A tryptophan on a β-strand, with a broad indole ring for other side chains to lean against, was the most distinctive residue of this site on RsfS, the bacterial ribosomal silencing factor. Around it lay several acidic residues and a helical patch of tyrosine and leucine. The binder was a helical miniprotein of 63 residues. All structures and binding effects described here were predicted by computation, and none was measured.

Target sequence: MSEDFDHRVTLFLRAVTAKKAQDVVALDVRGLTSIADCFILCHGTSSRQVSAIADHVERELRKRRIRPLSVEGASEGQWVLLDYGDVVVHVFFESTRRLYDLEGLWSDAPRLPLPAARRTRAPSRRRSAAPVEPLDGQ

Starting binder: SNSEAYRRLVKYVNLAGKYEYGEISREEFIEFIEEFLEEYGEELPEQFKKKVEEKLKELKESQ

In silico complex, binder last:
């Protein structure tokens, strides 16, 4: 892992964890997709909180002159996507996070440590096909 | 591109909420979904594409 990648991800994680974002997860998706290098996932317990978390992240990163390429869903607050190119931040409403289950889709991605968390055991490396979800309907 | 496909999926999820609260019409939502699938459907993970296709079928059949 390059020092620049780890440093950049840490800046994003600090911005995300500074507000009441819940269950923050960082996935190293290099080699698994061309969309980004890292996905950061979190959720809020209301659409208003989701929008507030996303707005806070954007403002914190702007202080460091980091601006998104695009933002989707910020006013609605069901799923906010903040696209910074190499890092994509997903701020979900809680039930939407469970429905789309990006953690399951990317289960082969190593999890990156959070800035204030104690280190855990190194994640196991395994490969899986993208899952075909159960027929629970939409 | 794949990143645009995900951005459009996120738009879809937020529009589905608006539809459920009556803020957009069934016809408006169908039109969005058809354009979304035509332009980006092959770039989506299959499980997400299936969810969107199932919703479209449901919307058309309940007319």
């Amino acid at each position: 892992m390059s020092e620049d990648f780890d440093h950049r991800v840490t800046l994003f994680l600090r911005a995300v964890t500074a507000k009441k974002a819940q269950d923050v997860v960082a996935l190293d998706v290099r080699g698994l997709t061309s969309i980004a290098d890292c996905f950061i996932l979190c959720h809020g317990t209301s659409s208003r909180q989701v929008s507030a978390i996303a707005d806070h992240v954007e403002r914190e990163l702007r202080k460091r002159r980091i601006r998104p390429l695009s933002v989707e869903g910020a006013s609605e607050g069901q799923w906010v996507l903040l696209d910074y190119g190499d890092v994509v931040v997903h701020v979900f409403f809680e039930s939407t996070r469970r429905l789309y289950d990006l953690e399951g889709l990317w289960s082969d991605a190593p999890r990156l440590p959070l800035p204030a968390a104690r280190r855990t055991r190194a994640p196991s490396r395994r490969r899986s096909a993208a899952p075909v979800e159960p027929l629970d309907g939409q | 591109s794949n990143s645009e496909a995900y951005r459009r999926l996120v738009k879809y999820v937020n529009l589905a909420g608006k539809y459920e609260y009556g803020e957009i019409s069934r016809e408006e939502f169908i039109e969005f979904i058809e354009e979304f699938l035509e332009e980006y459907g092959e770039e989506l993970p299959e499980q997400f594409k299936k969810k969107v296709e199932e919703k479209l079928k449901e919307l058309k059949e309940s007319q």

In the starting model, the binder's first helix laid L9, V10 and V13 against that tryptophan, W79, and formed salt bridges from R7 and K18 to the target's E72 and E76. From the binder's third helix, F48 met the target's Y100, L102 and L105. Each mutant was made from the incumbent, the best design so far, and compared with it.

R7Y+K55F scored far below the starting design. The binder's R7 had paired with the target's E72, whereas the neutral tyrosine only grazed S70, V71, E72 and L81. Position 55, in the third helix, kept no lasting hold on the target as either residue. The lost salt bridge was a plausible cost, but the two edits were not separated.

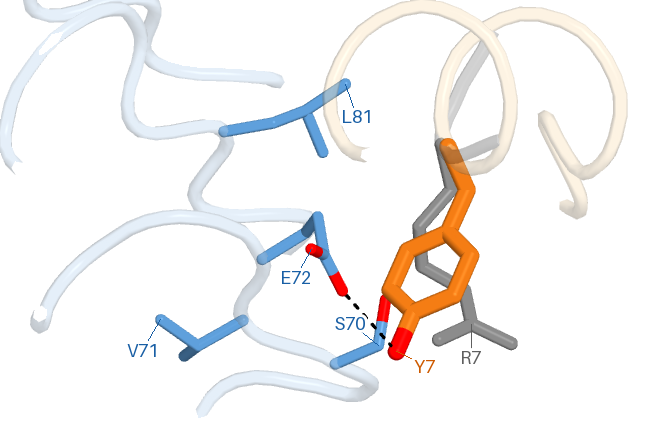
R7Y beside the target's S70, V71, E72 and L81, with the old side chain gray, the new one orange and target residues blue. Here and below, any dashes link polar atoms that lie close in one sampled model; some don't hold up in repeat predictions, and the text doesn't count them.

V10M also fell far below the incumbent. The binder's valine had nestled among the target's E72, W79 and L81, and with methionine the binder could not be placed reliably. Both residues are hydrophobic, so the likely trouble was a longer side chain in a space suited to a compact one.

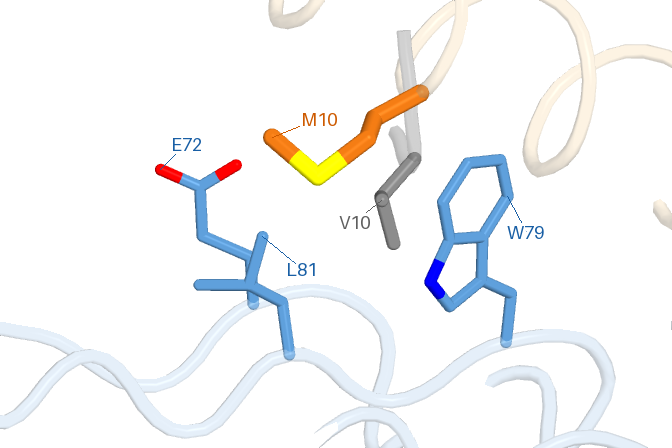
V10M with the target's E72, W79 and L81.

Y12R scored far below the incumbent. This first-helix tyrosine had only brushed the target's Y100, yet arginine left the binding arrangement uncertain. So faint a contact did not explain the loss; the ring may have supported the binder's own fold.

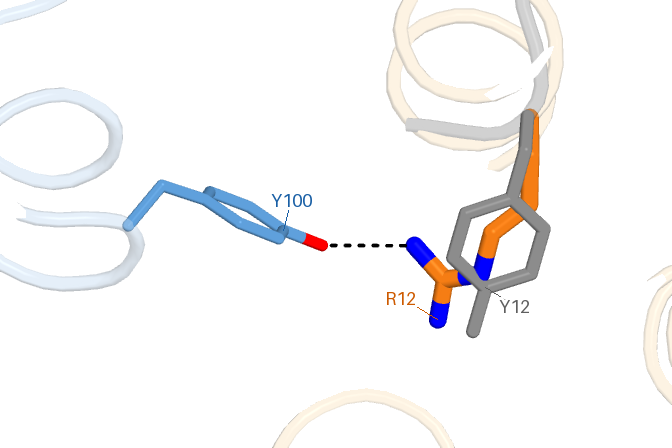
Y12R near the target's Y100.

K11Y came out about level with the incumbent and was not kept. Tyrosine rested against the target's E72 as lysine had, and the binder's R7 gained a salt bridge to the target's D83. Position 11 apparently did not need its positive charge.

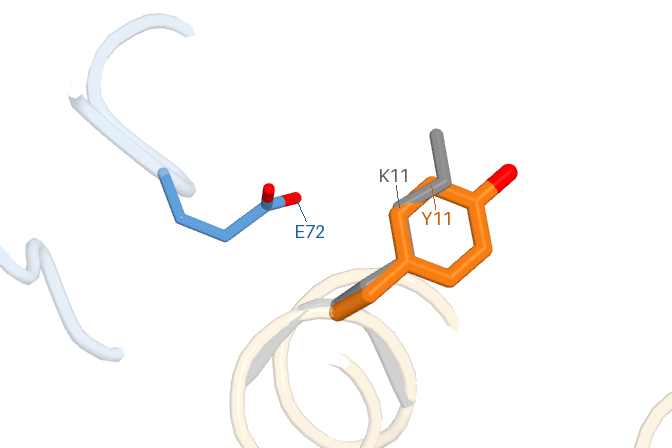
K11Y beside the target's E72.

Q47S+F48K landed far below the incumbent. In the binder's third helix, Q47 had skimmed the target's Y100 and L105, while F48 had covered both of them and L102. The mutant gave no dependable model of the complex. Putting a charge on this hydrophobic patch was the likelier cause, though neither edit was tested alone.

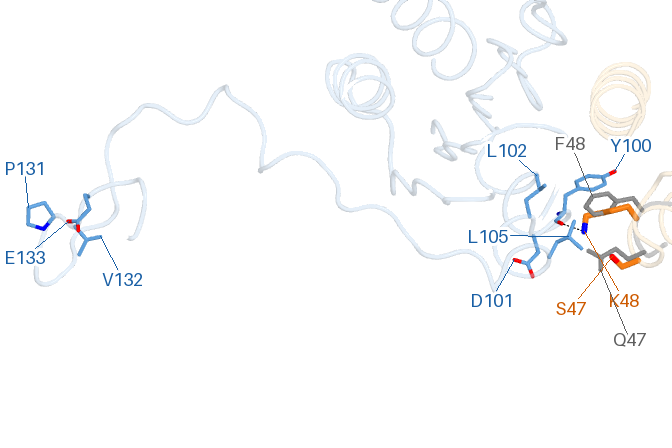
Q47S+F48K with target residues including Y100, L102 and L105.

N14Q scored far below the incumbent. The binder's asparagine had lain against the target's E76 and hydrogen-bonded to the backbone of Q78 and W79. Glutamine offers the same amide one carbon farther out, but no convincing placement emerged. Backbone groups have little freedom to move, so the reach of the amide probably mattered.

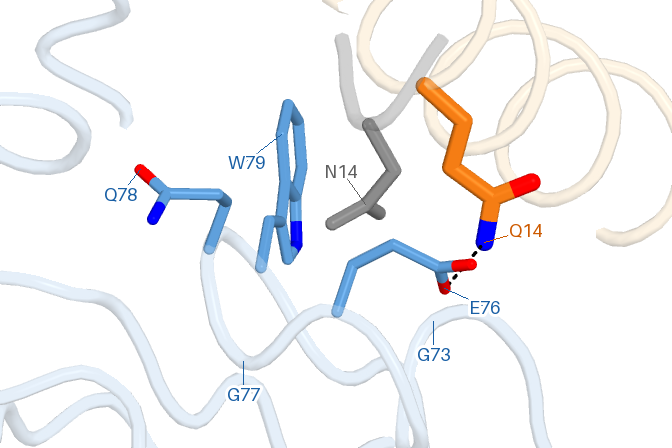
N14Q with the target's E76, Q78 and W79.

S3R scored above the starting design and became the incumbent. Near the start of the first helix, serine had scarcely reached the target's I35 and D83. Arginine hydrogen-bonded to the backbone of I35 and formed a salt bridge with D83. Its length and charged tip seemed to turn a marginal position into a working part of the interface.

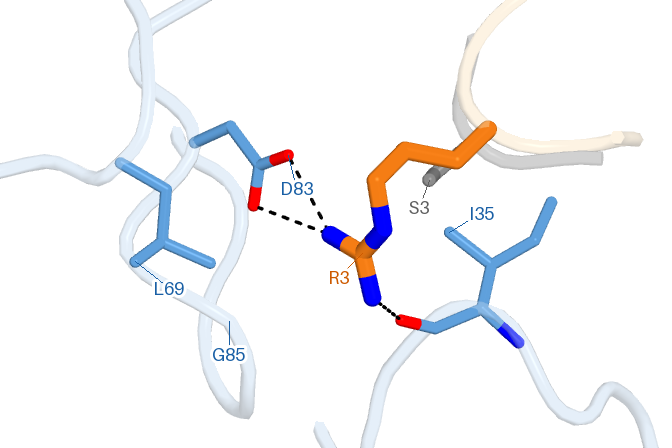
S3R with the target's I35, L69, D83 and G85.

R3I+V13F dropped far below the new incumbent. Isoleucine traded the arginine's polar bonds for contact with the target's I35, L81 and V88, while phenylalanine kept the valine's partners, W79 and Y100, and added T96. Elsewhere, the binder's Y6 bonded to the target's W106 and its R7 to S70 and D83, but its N2 and K11 lost their contacts. The helix may have shifted to a poorer fit, through either edit or both.

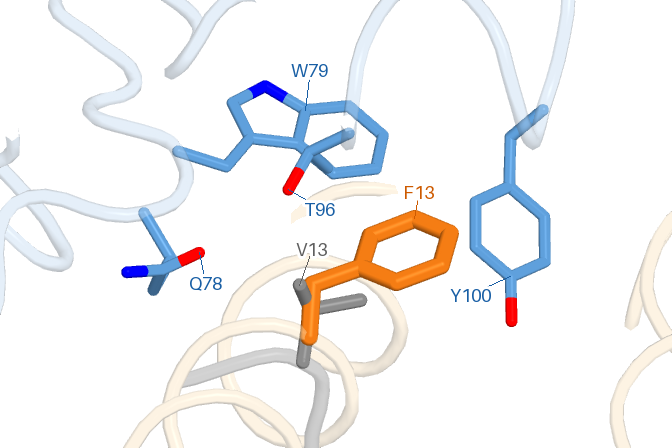
V13F with the target's Q78, W79, T96 and Y100.

R3W+V10M scored far below the incumbent too. It removed the arginine that bonded to the target's I35 and D83 and the valine that sat against W79, and the binder's position became uncertain. V10M had done as much on its own, so little could be learned about tryptophan at position 3.

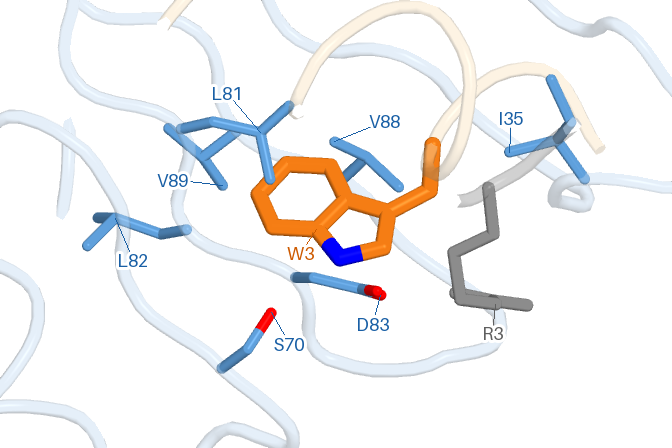
R3W, laid onto the earlier design's pose, with target residues including I35, L81 and D83.

N2W+R7Y ranked below the incumbent. Tryptophan touched the target's I35, just as asparagine had. Tyrosine this time settled against S70, E72, L81 and D83 and hydrogen-bonded to D83, but the salt bridge to E72 was gone, as was the contact from the binder's K11. Both mutants carrying R7Y had lost ground, which cast suspicion on it without isolating it.

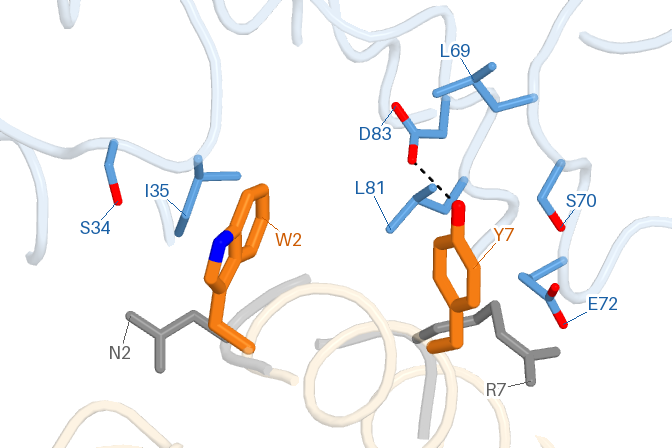
N2W+R7Y with target residues including I35, S70, E72, L81 and D83.

N14D scored far below the incumbent. Aspartate has nearly the shape of asparagine, but it is negative and its side chain cannot donate a hydrogen bond. It gave up the backbone of the target's Q78 and W79, bonding instead to S75 and the backbone of E76 and touching G73. The binder's K18 lost its salt bridge to E76, and the binder's E23 came close to that same acid. With N14Q, this suggested that both the length and the neutral amide of asparagine counted.

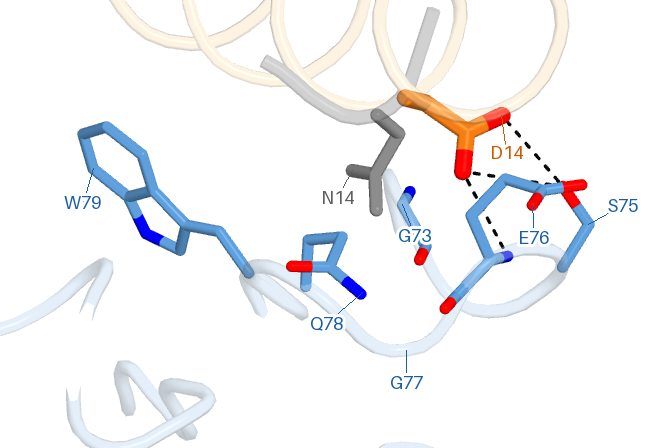
N14D with the target's G73, S75, E76, Q78 and W79.

L9H+K11R came in below the incumbent. Histidine kept the leucine's contact with the target's W79 and added Y100, and arginine formed a salt bridge with E72, which lysine had merely rested against. These gains did not account for the result. A polar ring may have suited the aromatic surface less well than leucine, but the edits were not tried separately.

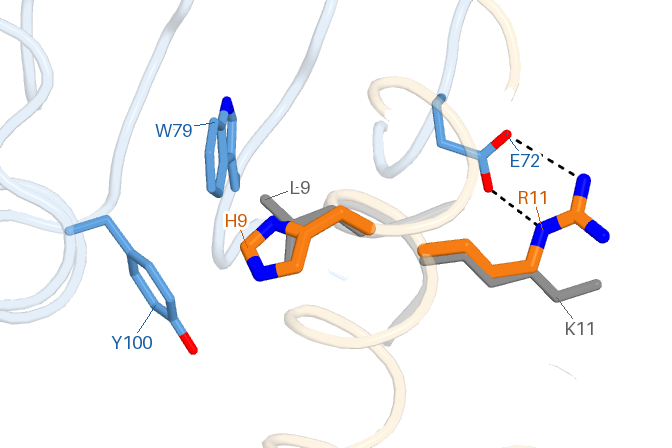
L9H+K11R with the target's E72, W79 and Y100.

V10H+N14V scored far below the incumbent. It put a larger, polar ring where the binder's valine had met the target's W79 and L81, and replaced the backbone-bonding asparagine with a side chain unable to hydrogen-bond. No reliable complex was predicted. Both positions had already proved sensitive, and either edit might have been enough.

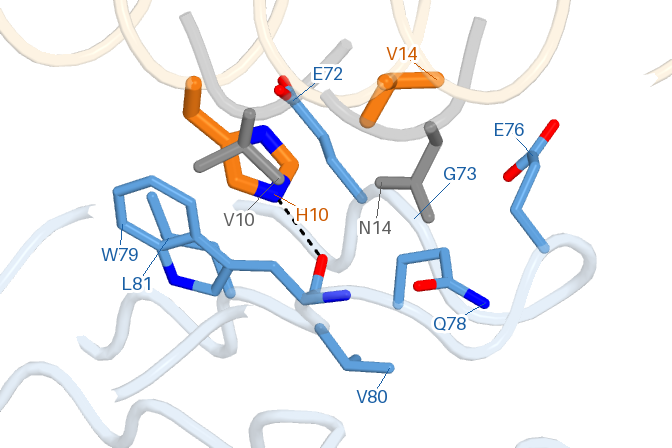
V10H+N14V with target residues including E72, E76, Q78, W79 and L81.

F48Y rose above the incumbent and replaced it, joining S3R. The binder's ring still lay across the target's Y100, L102 and L105, and its new hydroxyl allowed a hydrogen bond to the backbone of Y100. The gain probably came from adding a polar anchor while preserving the hydrophobic fit.

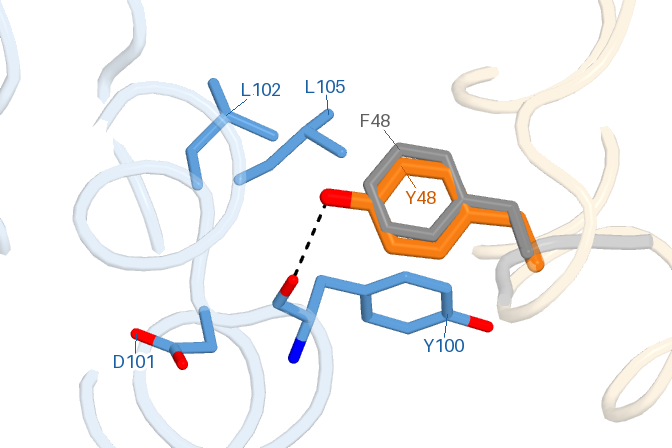
F48Y with the target's Y100, D101, L102 and L105.

N2H+R3L scored about the same as the incumbent, which stayed in place. Histidine retained the contact with the target's I35. Leucine lost the arginine's two polar bonds but leaned on I35 and D83, while the binder's R7 gained a hydrogen bond to the target's S70 and its L9 reached Y100. The salt bridge from position 3 thus appeared replaceable, at least in this combination.

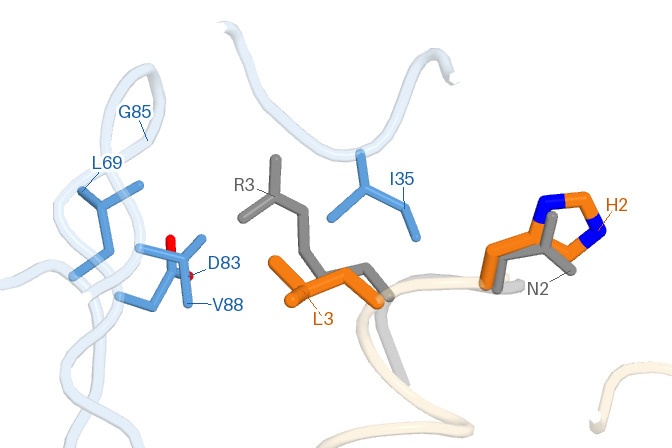
N2H+R3L with target residues including I35, D83 and V88.

Y6M+Y12F scored above the incumbent, and both edits were carried forward. In the first helix, Y6 had rested only on the target's I35; methionine reached L81 and H90 as well, perhaps because a flexible chain could follow the surface better than a rigid ring. F12 brushed the target's Y100 as lightly as tyrosine had. The contacts pointed to Y6M, although its share of the gain was not established.

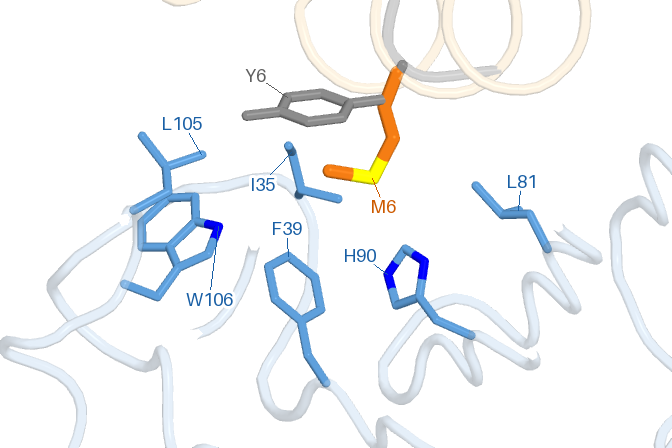
Y6M with target residues including I35, F39, L81 and H90.

R3S+Y48I fell far below this incumbent. Serine touched the target's I35 but made neither of the arginine's polar bonds. Isoleucine held on to Y100 and L105 while losing L102 and the backbone hydrogen bond. Each edit removed a previously favorable residue, and both may have contributed.

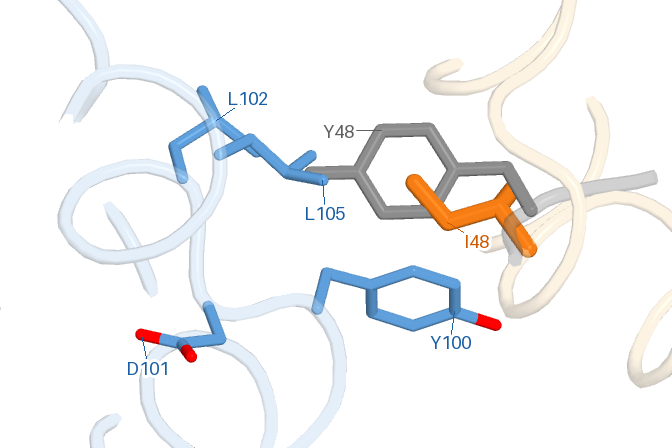
Y48I with the target's Y100, D101, L102 and L105.

Y48M scored below the incumbent. Methionine kept only the contact with the target's Y100, losing L102, L105 and the hydrogen bond, and the binder's K51 came away from the target's L99. Hydrophobicity alone seemed insufficient here, where an aromatic ring had spanned the patch.

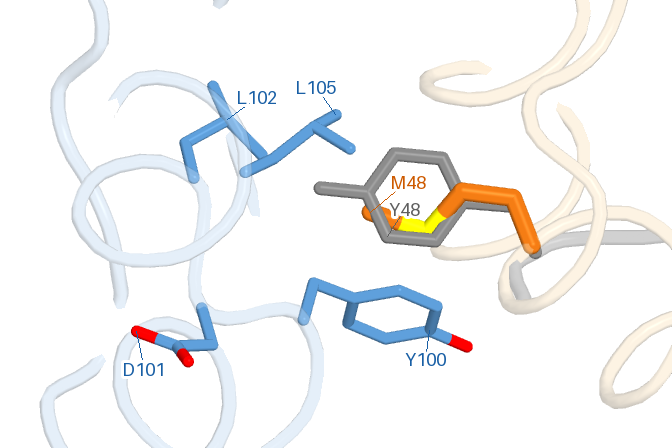
Y48M with the target's Y100, D101, L102 and L105.

The best design overall carried S3R, Y6M, Y12F and F48Y. It scored far above the starting design, and its interface was predicted with confidence.

Final binder: SNREAMRRLVKFVNLAGKYEYGEISREEFIEFIEEFLEEYGEELPEQYKKKVEEKLKELKESQ

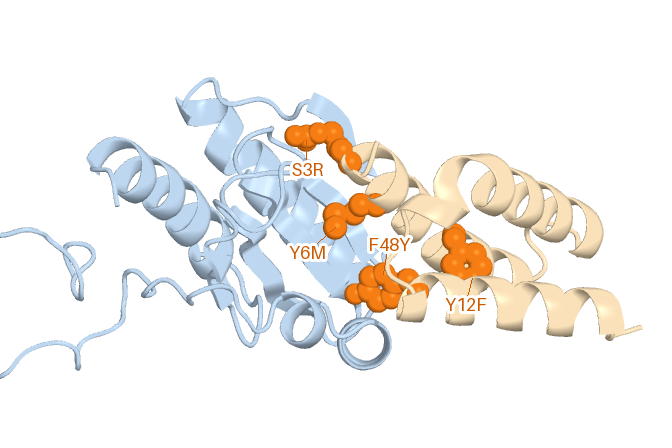
The whole final complex, with the target pale blue, the binder pale orange and the side chains that differ from the start as orange spheres.

The predictions favored a binder that covered the target's W79 with aliphatic side chains, L9, a compact V10 and V13, and offered N14 to the backbone of Q78 and W79. They favored tyrosine at binder position 48, spanning the target's Y100, L102 and L105 and bonding to the backbone. Toward the target's I35 and D83, arginine at position 3 did better than serine, though leucine held level alongside N2H. Methionine at 6, reaching the target's L81 and H90, was favored together with phenylalanine at 12. The binder's R7 and K18 faced the acidic E72 and E76, but only K18 retained its salt bridge in the final model.

The predictions argued against a larger side chain at binder position 10, a longer or acidic one at 14, arginine at 12, and loss of the ring at 48, with weaker evidence against tyrosine at 7. Added contacts did not by themselves improve predicted binding; the favored designs extended the interface while leaving V10 and N14 in place.